# Reshaping a nanobody against a fission yeast CTO1 protein

The starting design is a nanobody that lies across a helical face of its target, the CTO1 family protein C17G9.12c from Schizosaccharomyces pombe. All structures and outcomes here are computed, not measured.

Target sequence: MLYIVDFDETITTYDTIHLLAEAVNKPEEWSVISDKYWQEYLAWREALPHSTTLTSYLPLLGGSRYLEEASIKRIEKSQYFSGLSEGALDNIVQLITLRAGFVEFINALVPDLRVSKTIFHVLSVNWSARVIEQTLLHHTDLTADLLCVHANDFDFDTSTNTTNGRILARNASSLLMNSTDKVREFRRIVQTDAVSSPLNVVYIGDSPTDFGCLQISPISILMRSNQKYYDILSRFEDVQLVDISEFPVQKAVPGKKIIYTCSDWCAIQKAFLA

Starting nanobody: EVQLVESGGGLVQPGGSLRLSCAASGFTVSSNYMSWVRQAPGKGLEWIGRIYTSGRTSYNPSLKSLVTISRDNSKNTLYLQMNSLRAEDTATYYCARVQWYRTGSDYWGQGTTVTVSS

This is the structural model for those sequences.
Amino acid sequence: MLYIVDFDETITTYDTIHLLAEAVNKPEEWSVISDKYWQEYLAWREALPHSTTLTSYLPLLGGSRYLEEASIKRIEKSQYFSGLSEGALDNIVQLITLRAGFVEFINALVPDLRVSKTIFHVLSVNWSARVIEQTLLHHTDLTADLLCVHANDFDFDTSTNTTNGRILARNASSLLMNSTDKVREFRRIVQTDAVSSPLNVVYIGDSPTDFGCLQISPISILMRSNQKYYDILSRFEDVQLVDISEFPVQKAVPGKKIIYTCSDWCAIQKAFLA
Amino acid sequence: EVQLVESGGGLVQPGGSLRLSCAASGFTVSSNYMSWVRQAPGKGLEWIGRIYTSGRTSYNPSLKSLVTISRDNSKNTLYLQMNSLRAEDTATYYCARVQWYRTGSDYWGQGTTVTVSS
Repeated sequence: MLYIVDFDETITTYDTIHLLAEAVNKPEEWSVISDKYWQEYLAWREALPHSTTLTSYLPLLGGSRYLEEASIKRIEKSQYFSGLSEGALDNIVQLITLRAGFVEFINALVPDLRVSKTIFHVLSVNWSARVIEQTLLHHTDLTADLLCVHANDFDFDTSTNTTNGRILARNASSLLMNSTDKVREFRRIVQTDAVSSPLNVVYIGDSPTDFGCLQISPISILMRSNQKYYDILSRFEDVQLVDISEFPVQKAVPGKKIIYTCSDWCAIQKAFLA
Repeated sequence: EVQLVESGGGLVQPGGSLRLSCAASGFTVSSNYMSWVRQAPGKGLEWIGRIYTSGRTSYNPSLKSLVTISRDNSKNTLYLQMNSLRAEDTATYYCARVQWYRTGSDYWGQGTTVTVSS
């Protein structure tokens, strides 16, 4: 089994990107950046047409790329994230809690990971691959050799051993900012590992940034972090939502993508590791 | 389950004051960036202000003198105090949970309607 898994609100209980911004402790500078992003986001959101299919919705989500890039450029120009030590980033790990059942699931998976019977990747739009890695290594039996994180990361100034204010891609061809970027990197992961081994592919995510990967993955799981995201998917004519307890469905409805749903990792463990 | 329920709207005379409430469930208000947004009839969305996890607030400069955002963490509730209301403040008022850099991940309540009229 090839697992490709979102981080924020899929593995974690809450979104963690704001913790990175708060670690800088410049709240007035952050509010200028954040408020401008939100104003641009509201203008973009207001202009979105209605959509009745996931297939037509995904390009609309991809249309946000210009405002996502503009905000990262403002962050880099302002040098907002310059001067963070590795220790400052590692302290954020102490603030992160994991979704129920994840630790048990991943620790049960470790024996198969060690013999390459299964493979585990994290795919995230988060800005710190380091924080993702340290969170997983701190809370689980994972070792660094069993884990691959595809996310953004802070670049370091080697003369000061602190962050230099740049946000770079890590284990990805370019920055990961939206659903389209996740699909690009999902395909790269599958292409690499599918050539090496005939593994079934599972994508697990919680939010609209995951919807592209949920559409194309052979096995797709929505972690129900938010009823709104479930409701969005349930209204699409080309989607069928099925509780993970019914895995595997014997017969799909023609023209519909099956996306399994669950509320925690205990349900995934029962379905896949029983 | 995540829910946001706005309340406290209604008819108010010009020059009046009103406090709107947003009751949240399924997540902790103080652990999220929360916003108030309004939409006047036939108009676009207008950002009112935001409260950060620290409790710091920021406002739309055109509304800054008229509004105050606060929260009660024990009730998991967000508030919007509005003063010196005018006819142009007639709108549907929404609270929203904002997740930065996760396009499409914002969550909105159903809204509460404020009408400023004699």

Numbering runs sequentially along each chain, without an antibody scheme. The nanobody's CDR2 loop makes polar contacts around target Asp35, while its framework covers target Leu42. Its CDR3 loop reaches target Trp30, Tyr37 and Trp127 and a nearby acidic patch.

Every swap is in the nanobody, and each design is compared with the reference, the best design so far.

## 1. What do p.Arg56Ser, p.Val98Ser and p.Ser105Lys do together?

Result: Computed binding drops sharply, and the starting design remains the reference.

In the reference, binder Arg56 hydrogen-bonds to target Ser31, Val98 touches target Trp38, and Ser105 meets target Tyr229. The variant cannot be placed reliably, so contacts cannot show which swap is responsible.

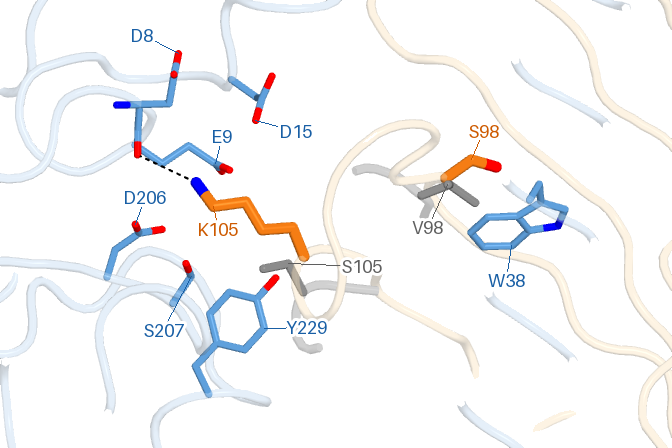
The swaps p.Ser105Lys and p.Val98Ser, with old side chains gray, new ones orange, and target residues including Trp38 and Tyr229 blue. These views use one predicted model apiece and draw its polar contacts as dashes; the discussion ignores those that don't recur across predictions.

## 2. How do p.Ser54Lys, p.Lys64Gln, p.Val98Ser and p.Tyr101Phe fare?

Result: This design is predicted to bind far better, and all four swaps enter the reference.

Without its hydroxyl, binder residue 101 loses hydrogen bonds to target Ser71 and Ile72 and sits among target Trp30, Tyr37 and Trp127. That aromatic setting may suit phenylalanine, though no swap is isolated. Binder Ser98 still touches target Trp38, while binder positions 54 and 64 make no lasting contact.

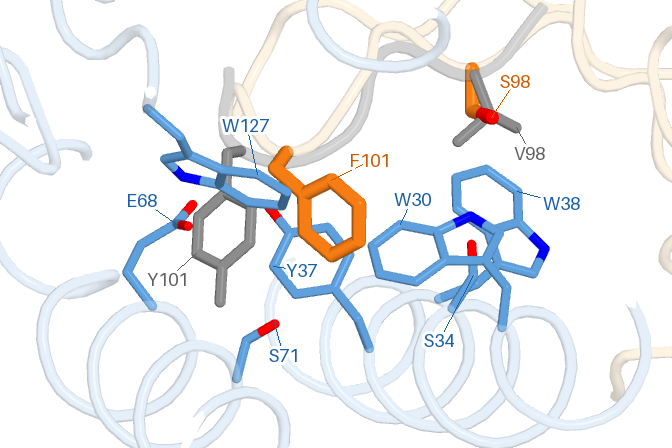
The swaps p.Tyr101Phe and p.Val98Ser with target Trp30, Tyr37, Trp38 and Trp127.

## 3. Does p.Gly104Leu make a difference?

Result: Computed binding stays about level, so the reference keeps glycine.

Leucine preserves the backbone hydrogen bonds to target Tyr41 and Lys228 and adds nonpolar contact with target Trp44, Leu48 and Pro208. Binder Thr103, however, leaves target Ser64. The gains may be offset by the cost of fitting a side chain here.

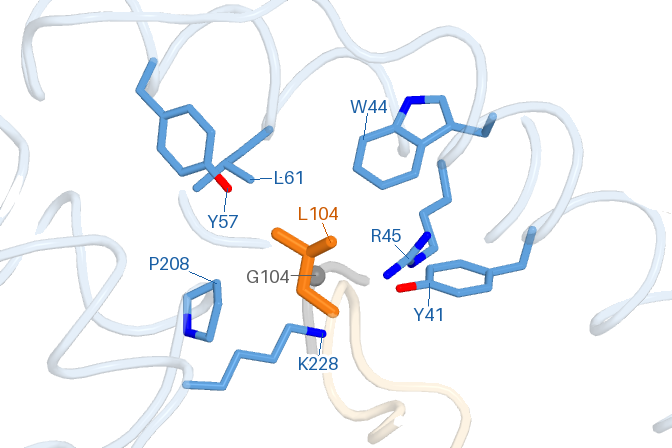
The swap p.Gly104Leu with target Tyr41, Trp44 and Pro208.

## 4. What happens with p.Thr53Tyr and p.Trp100His?

Result: The modelled interaction gets weaker, and neither swap is kept.

Binder Tyr53 rests against target His18, Leu19 and Glu22 but lacks threonine's hydrogen bond to that glutamate. Binder residue 100 trades target Asp15 and His18 for neighbors including target Tyr37 and Trp127, and hydrogen-bonds to target Ser34 and Ser71. Either the lost bond or the rearranged loop could be the cost.

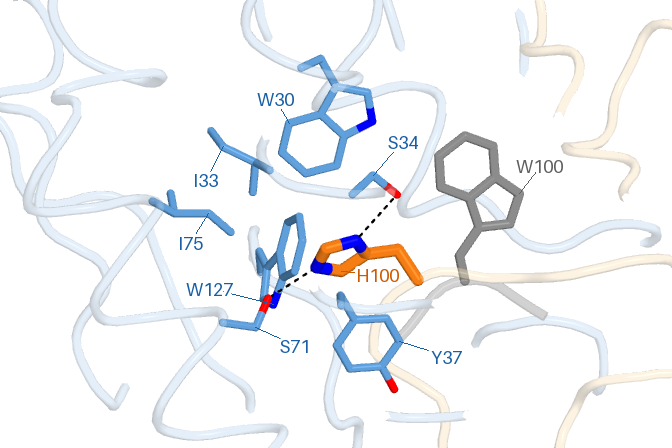
The swap p.Trp100His with target Trp30, Ser34 and Ser71.

## 5. What comes of p.Trp100Val with p.Arg102Ser?

Result: The calculation has no clear preference, and the reference stands.

Binder Val100 still reaches target His18 and Trp30. Ser102 gives up arginine's salt bridges to target Glu9, Asp15 and Asp206 and bonds to the backbone of target Met177. Those bridges may barely repay the cost of stripping water from the charges.

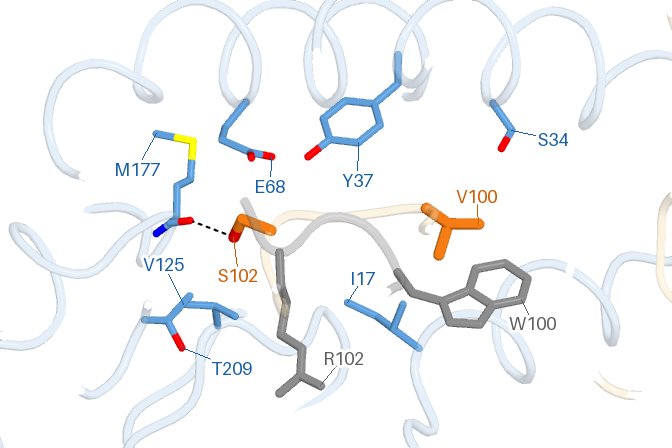
The swaps p.Arg102Ser and p.Trp100Val with target Ile17, Glu68 and Met177.

## 6. How do p.Trp100Val, p.Phe101Ala and p.Ser105Lys combine?

Result: Computed binding goes up slightly, making this the new reference.

The smaller Val100 contacts target Ile17, His18 and Trp30, and Ala101 retains target Trp30 and Trp127. Where serine offered a backbone bond to target Tyr229, Lys105 forms salt bridges with target Glu9 and Asp206, taking them over from binder Arg102. The credit cannot be divided.

The reference now carries two swaps from design 1. That casts suspicion on p.Arg56Ser, although the surrounding sequence has changed.

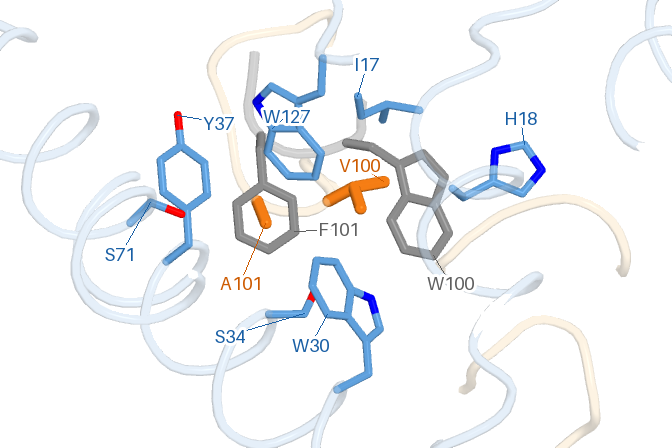
The swaps p.Phe101Ala and p.Trp100Val with target Ile17, Trp30 and Trp127, the old binder overlaid on the new pose.

## 7. Where do p.Ser30Asp, p.Val100Ile and p.Ala101Trp lead?

Result: Predicted binding is about the same, and none is carried forward.

Binder residue 30 has no stable partner before or after, and Ile100 touches the same residues as valine. Trp101 reaches target Ile17 and Val125, but binder Arg102 loses its bridges to target Asp8 and Asp15 and nears the like-charged target Lys182. These effects may cancel.

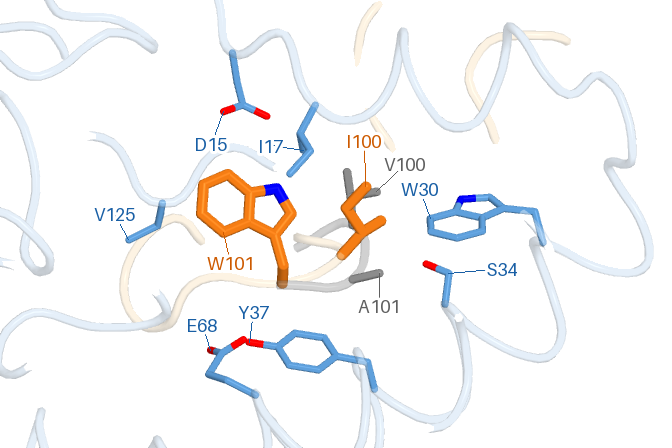
The swaps p.Val100Ile and p.Ala101Trp with target Ile17, Trp30 and Val125.

## 8. What is the effect of p.Ser98Asp and p.Arg102Phe?

Result: The modelled interaction holds steady, leaving the reference in place.

Binder Asp98 stays against target Trp38. Phe102 cannot form salt bridges, but it keeps arginine's contacts with target Ile17, Val125 and Trp127 and adds backbone bonds to target Tyr37 and Glu68. A positive charge seems dispensable here.

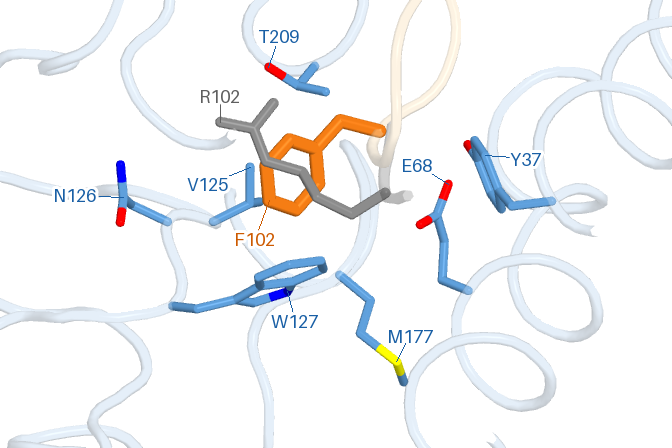
The swap p.Arg102Phe with target Tyr37, Val125 and Trp127.

## 9. What about p.Ser30Asp, p.Ala101Trp and p.Arg102Tyr?

Result: The set is expected neither to help nor to hurt, and is dropped.

Binder Trp101 extends beyond alanine's reach to target Ile33 and Ile75. Tyr102 replaces the salt bridges with hydrogen bonds to target Tyr37, Val125 and Trp127, while binder Asp30 again finds no partner. Extra aromatic contact evidently need not improve the prediction.

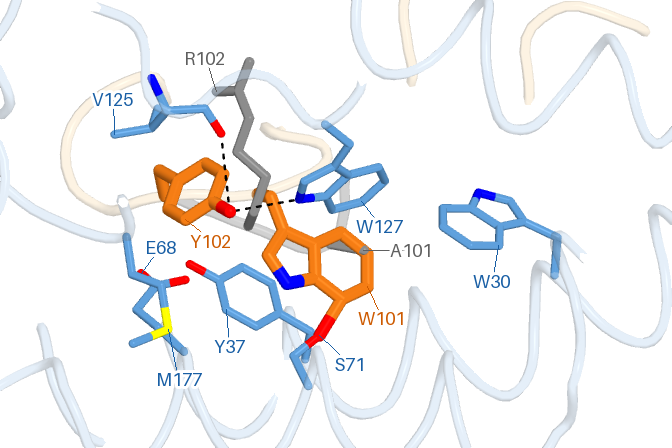
The swaps p.Arg102Tyr and p.Ala101Trp with target Tyr37, Ser71 and Trp127.

## 10. What does p.Arg102Ser do alone?

Result: Computed binding hardly moves, so the reference keeps arginine.

Serine loses the bridges to target Asp8 and Asp15, still touches target Trp127, and bonds through its backbone to target Tyr37. This single swap supports the inference that arginine's charge brings little net benefit.

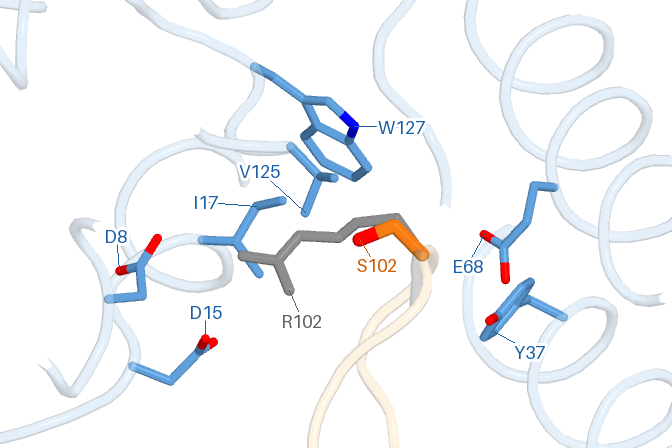
The swap p.Arg102Ser with target Asp8, Asp15, Tyr37 and Trp127.

## 11. How does p.Gln64Lys with p.Arg102His compare?

Result: The pair is predicted to bind about as well as the reference, which stays.

Binder His102 exchanges the salt bridges for hydrogen bonds to target Tyr37, Glu68 and Val125, and lies against target Met177. Binder residue 64 makes no persistent contact in either form.

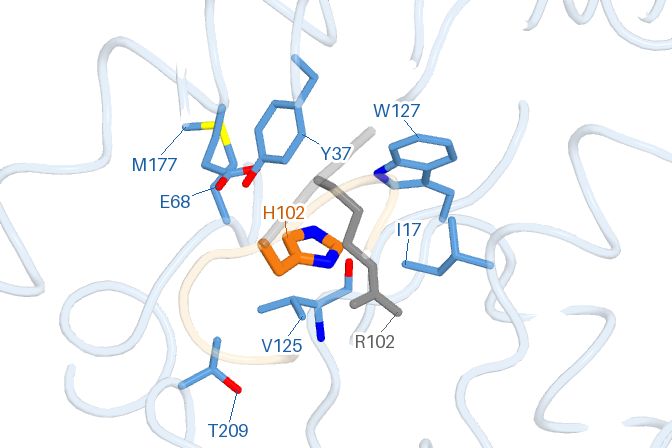
The swap p.Arg102His with target Tyr37, Val125 and Met177.

## 12. What does p.Arg102His do alone?

Result: The modelled interaction gets stronger, and histidine joins the reference.

In place of the salt bridges, the backbone of binder His102 bonds to target Tyr37 and Glu68, while its ring bonds to the backbone of target Val125. It also touches target Met177, and binder Thr103 gains target Tyr41 and Trp44. A compact polar ring may fit here better than serine or the larger side chains.

Design 11 has the same histidine contacts, however, so they do not explain why the gain disappears with binder Lys64.

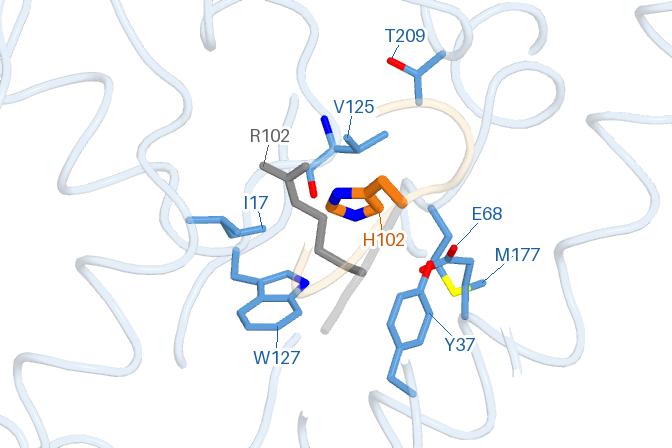
The swap p.Arg102His with target Glu68, Val125 and Met177.

## 13. What follows from p.Arg50Gln and p.Thr103Phe?

Result: The pair is disfavored by the calculation and is not kept.

Binder Gln50 reduces a salt bridge with target Asp35 to a hydrogen bond and loses target Ser34 and Trp38. The bulkier Phe103 leaves target Tyr41 and Trp44 for target Met177, Asn178 and Thr209. Both swaps give up contact with the helical face, so either could be responsible.

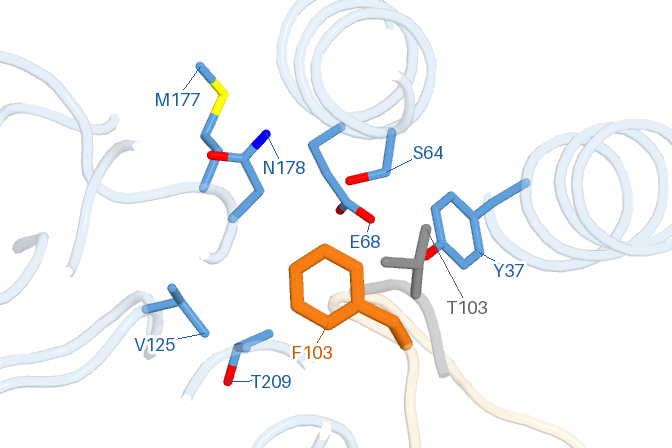
The swap p.Thr103Phe with target Ser64, Met177 and Thr209.

## 14. How do p.Tyr52Leu and p.Ser58Tyr play out?

Result: This design is predicted to bind far worse, and the reference is unchanged.

Both original side chains hydrogen-bond to target Asp35. Leu52, which has no hydroxyl, now touches target Pro27, and the long Tyr58 bonds to target Glu28. The nanobody shifts, and its Tyr33 loses target His18, Glu22 and Trp30. The bonds around target Asp35 may therefore hold the pose in register.

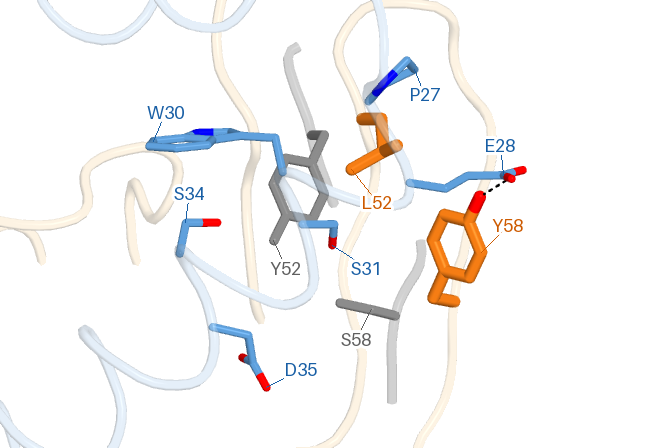
The swaps p.Tyr52Leu and p.Ser58Tyr with target Pro27, Glu28 and Asp35.

## 15. Do p.Gln64Lys and p.Ser98Asp change the picture?

Result: Computed binding is essentially unchanged, and neither swap is adopted.

Binder Asp98 touches target Trp38 as serine does, and binder residue 64 still has no regular partner. Small changes elsewhere, including loss of the contact between binder Val100 and target Ile17, appear to balance out.

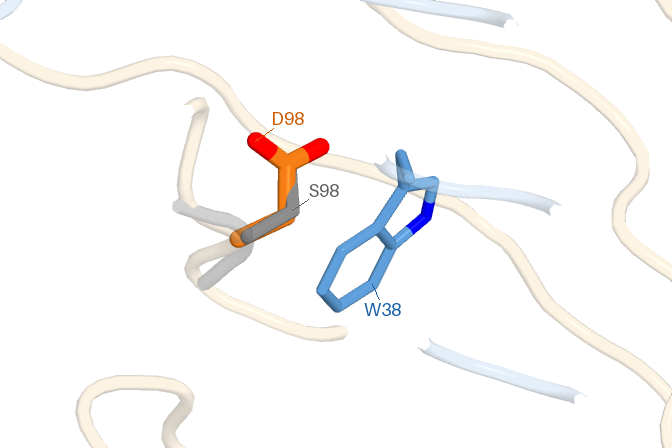
The swap p.Ser98Asp with target Trp38.

## The resulting nanobody

Design 12 is the best overall and is predicted to bind far better than the start. It carries p.Ser54Lys, p.Lys64Gln, p.Val98Ser, p.Trp100Val, p.Tyr101Ala, p.Arg102His and p.Ser105Lys.

Final sequence: EVQLVESGGGLVQPGGSLRLSCAASGFTVSSNYMSWVRQAPGKGLEWIGRIYTKGRTSYNPSLQSLVTISRDNSKNTLYLQMNSLRAEDTATYYCARSQVAHTGKDYWGQGTTVTVSS

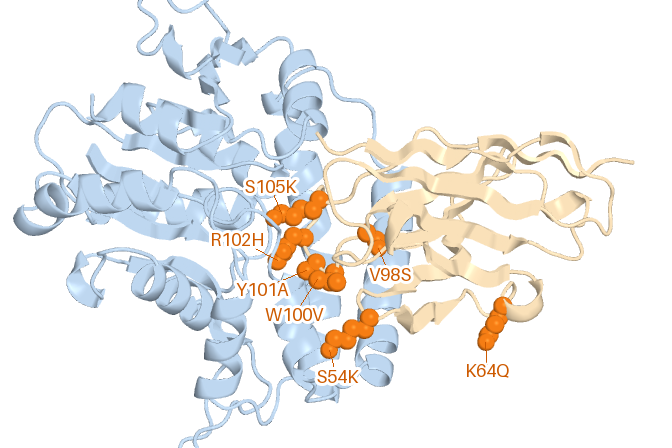
The final complex, with the target pale blue, the binder pale orange, and side chains that differ from the start as orange spheres.

## What this target wants from a binder

The predictions favor keeping a positive charge and hydroxyl groups around target Asp35, supplied by binder Arg50, Tyr52 and Ser58, with Thr53 and Arg56 hydrogen-bonding nearby. Every design altering these binder residues is disfavored, though none tests a single swap. The nonpolar framework residues Val37, Trp47 and Trp108 cover target Leu42 but are never varied.

In CDR3, the calculation prefers a small polar ring, histidine, at 102. Compact Val100 and Ala101 suffice against the target's tryptophans, Thr103 fits beside target Tyr41 and Trp44, and Lys105 ends up paired with target Asp15. Binder position 98 accepts serine or aspartate.

The predictions argue most strongly against disturbing the CDR2 network, and suggest caution with histidine at binder position 100 or a bulky ring at 103. Designs that add bulk at binder positions 101 or 104 make new contacts with no computed gain.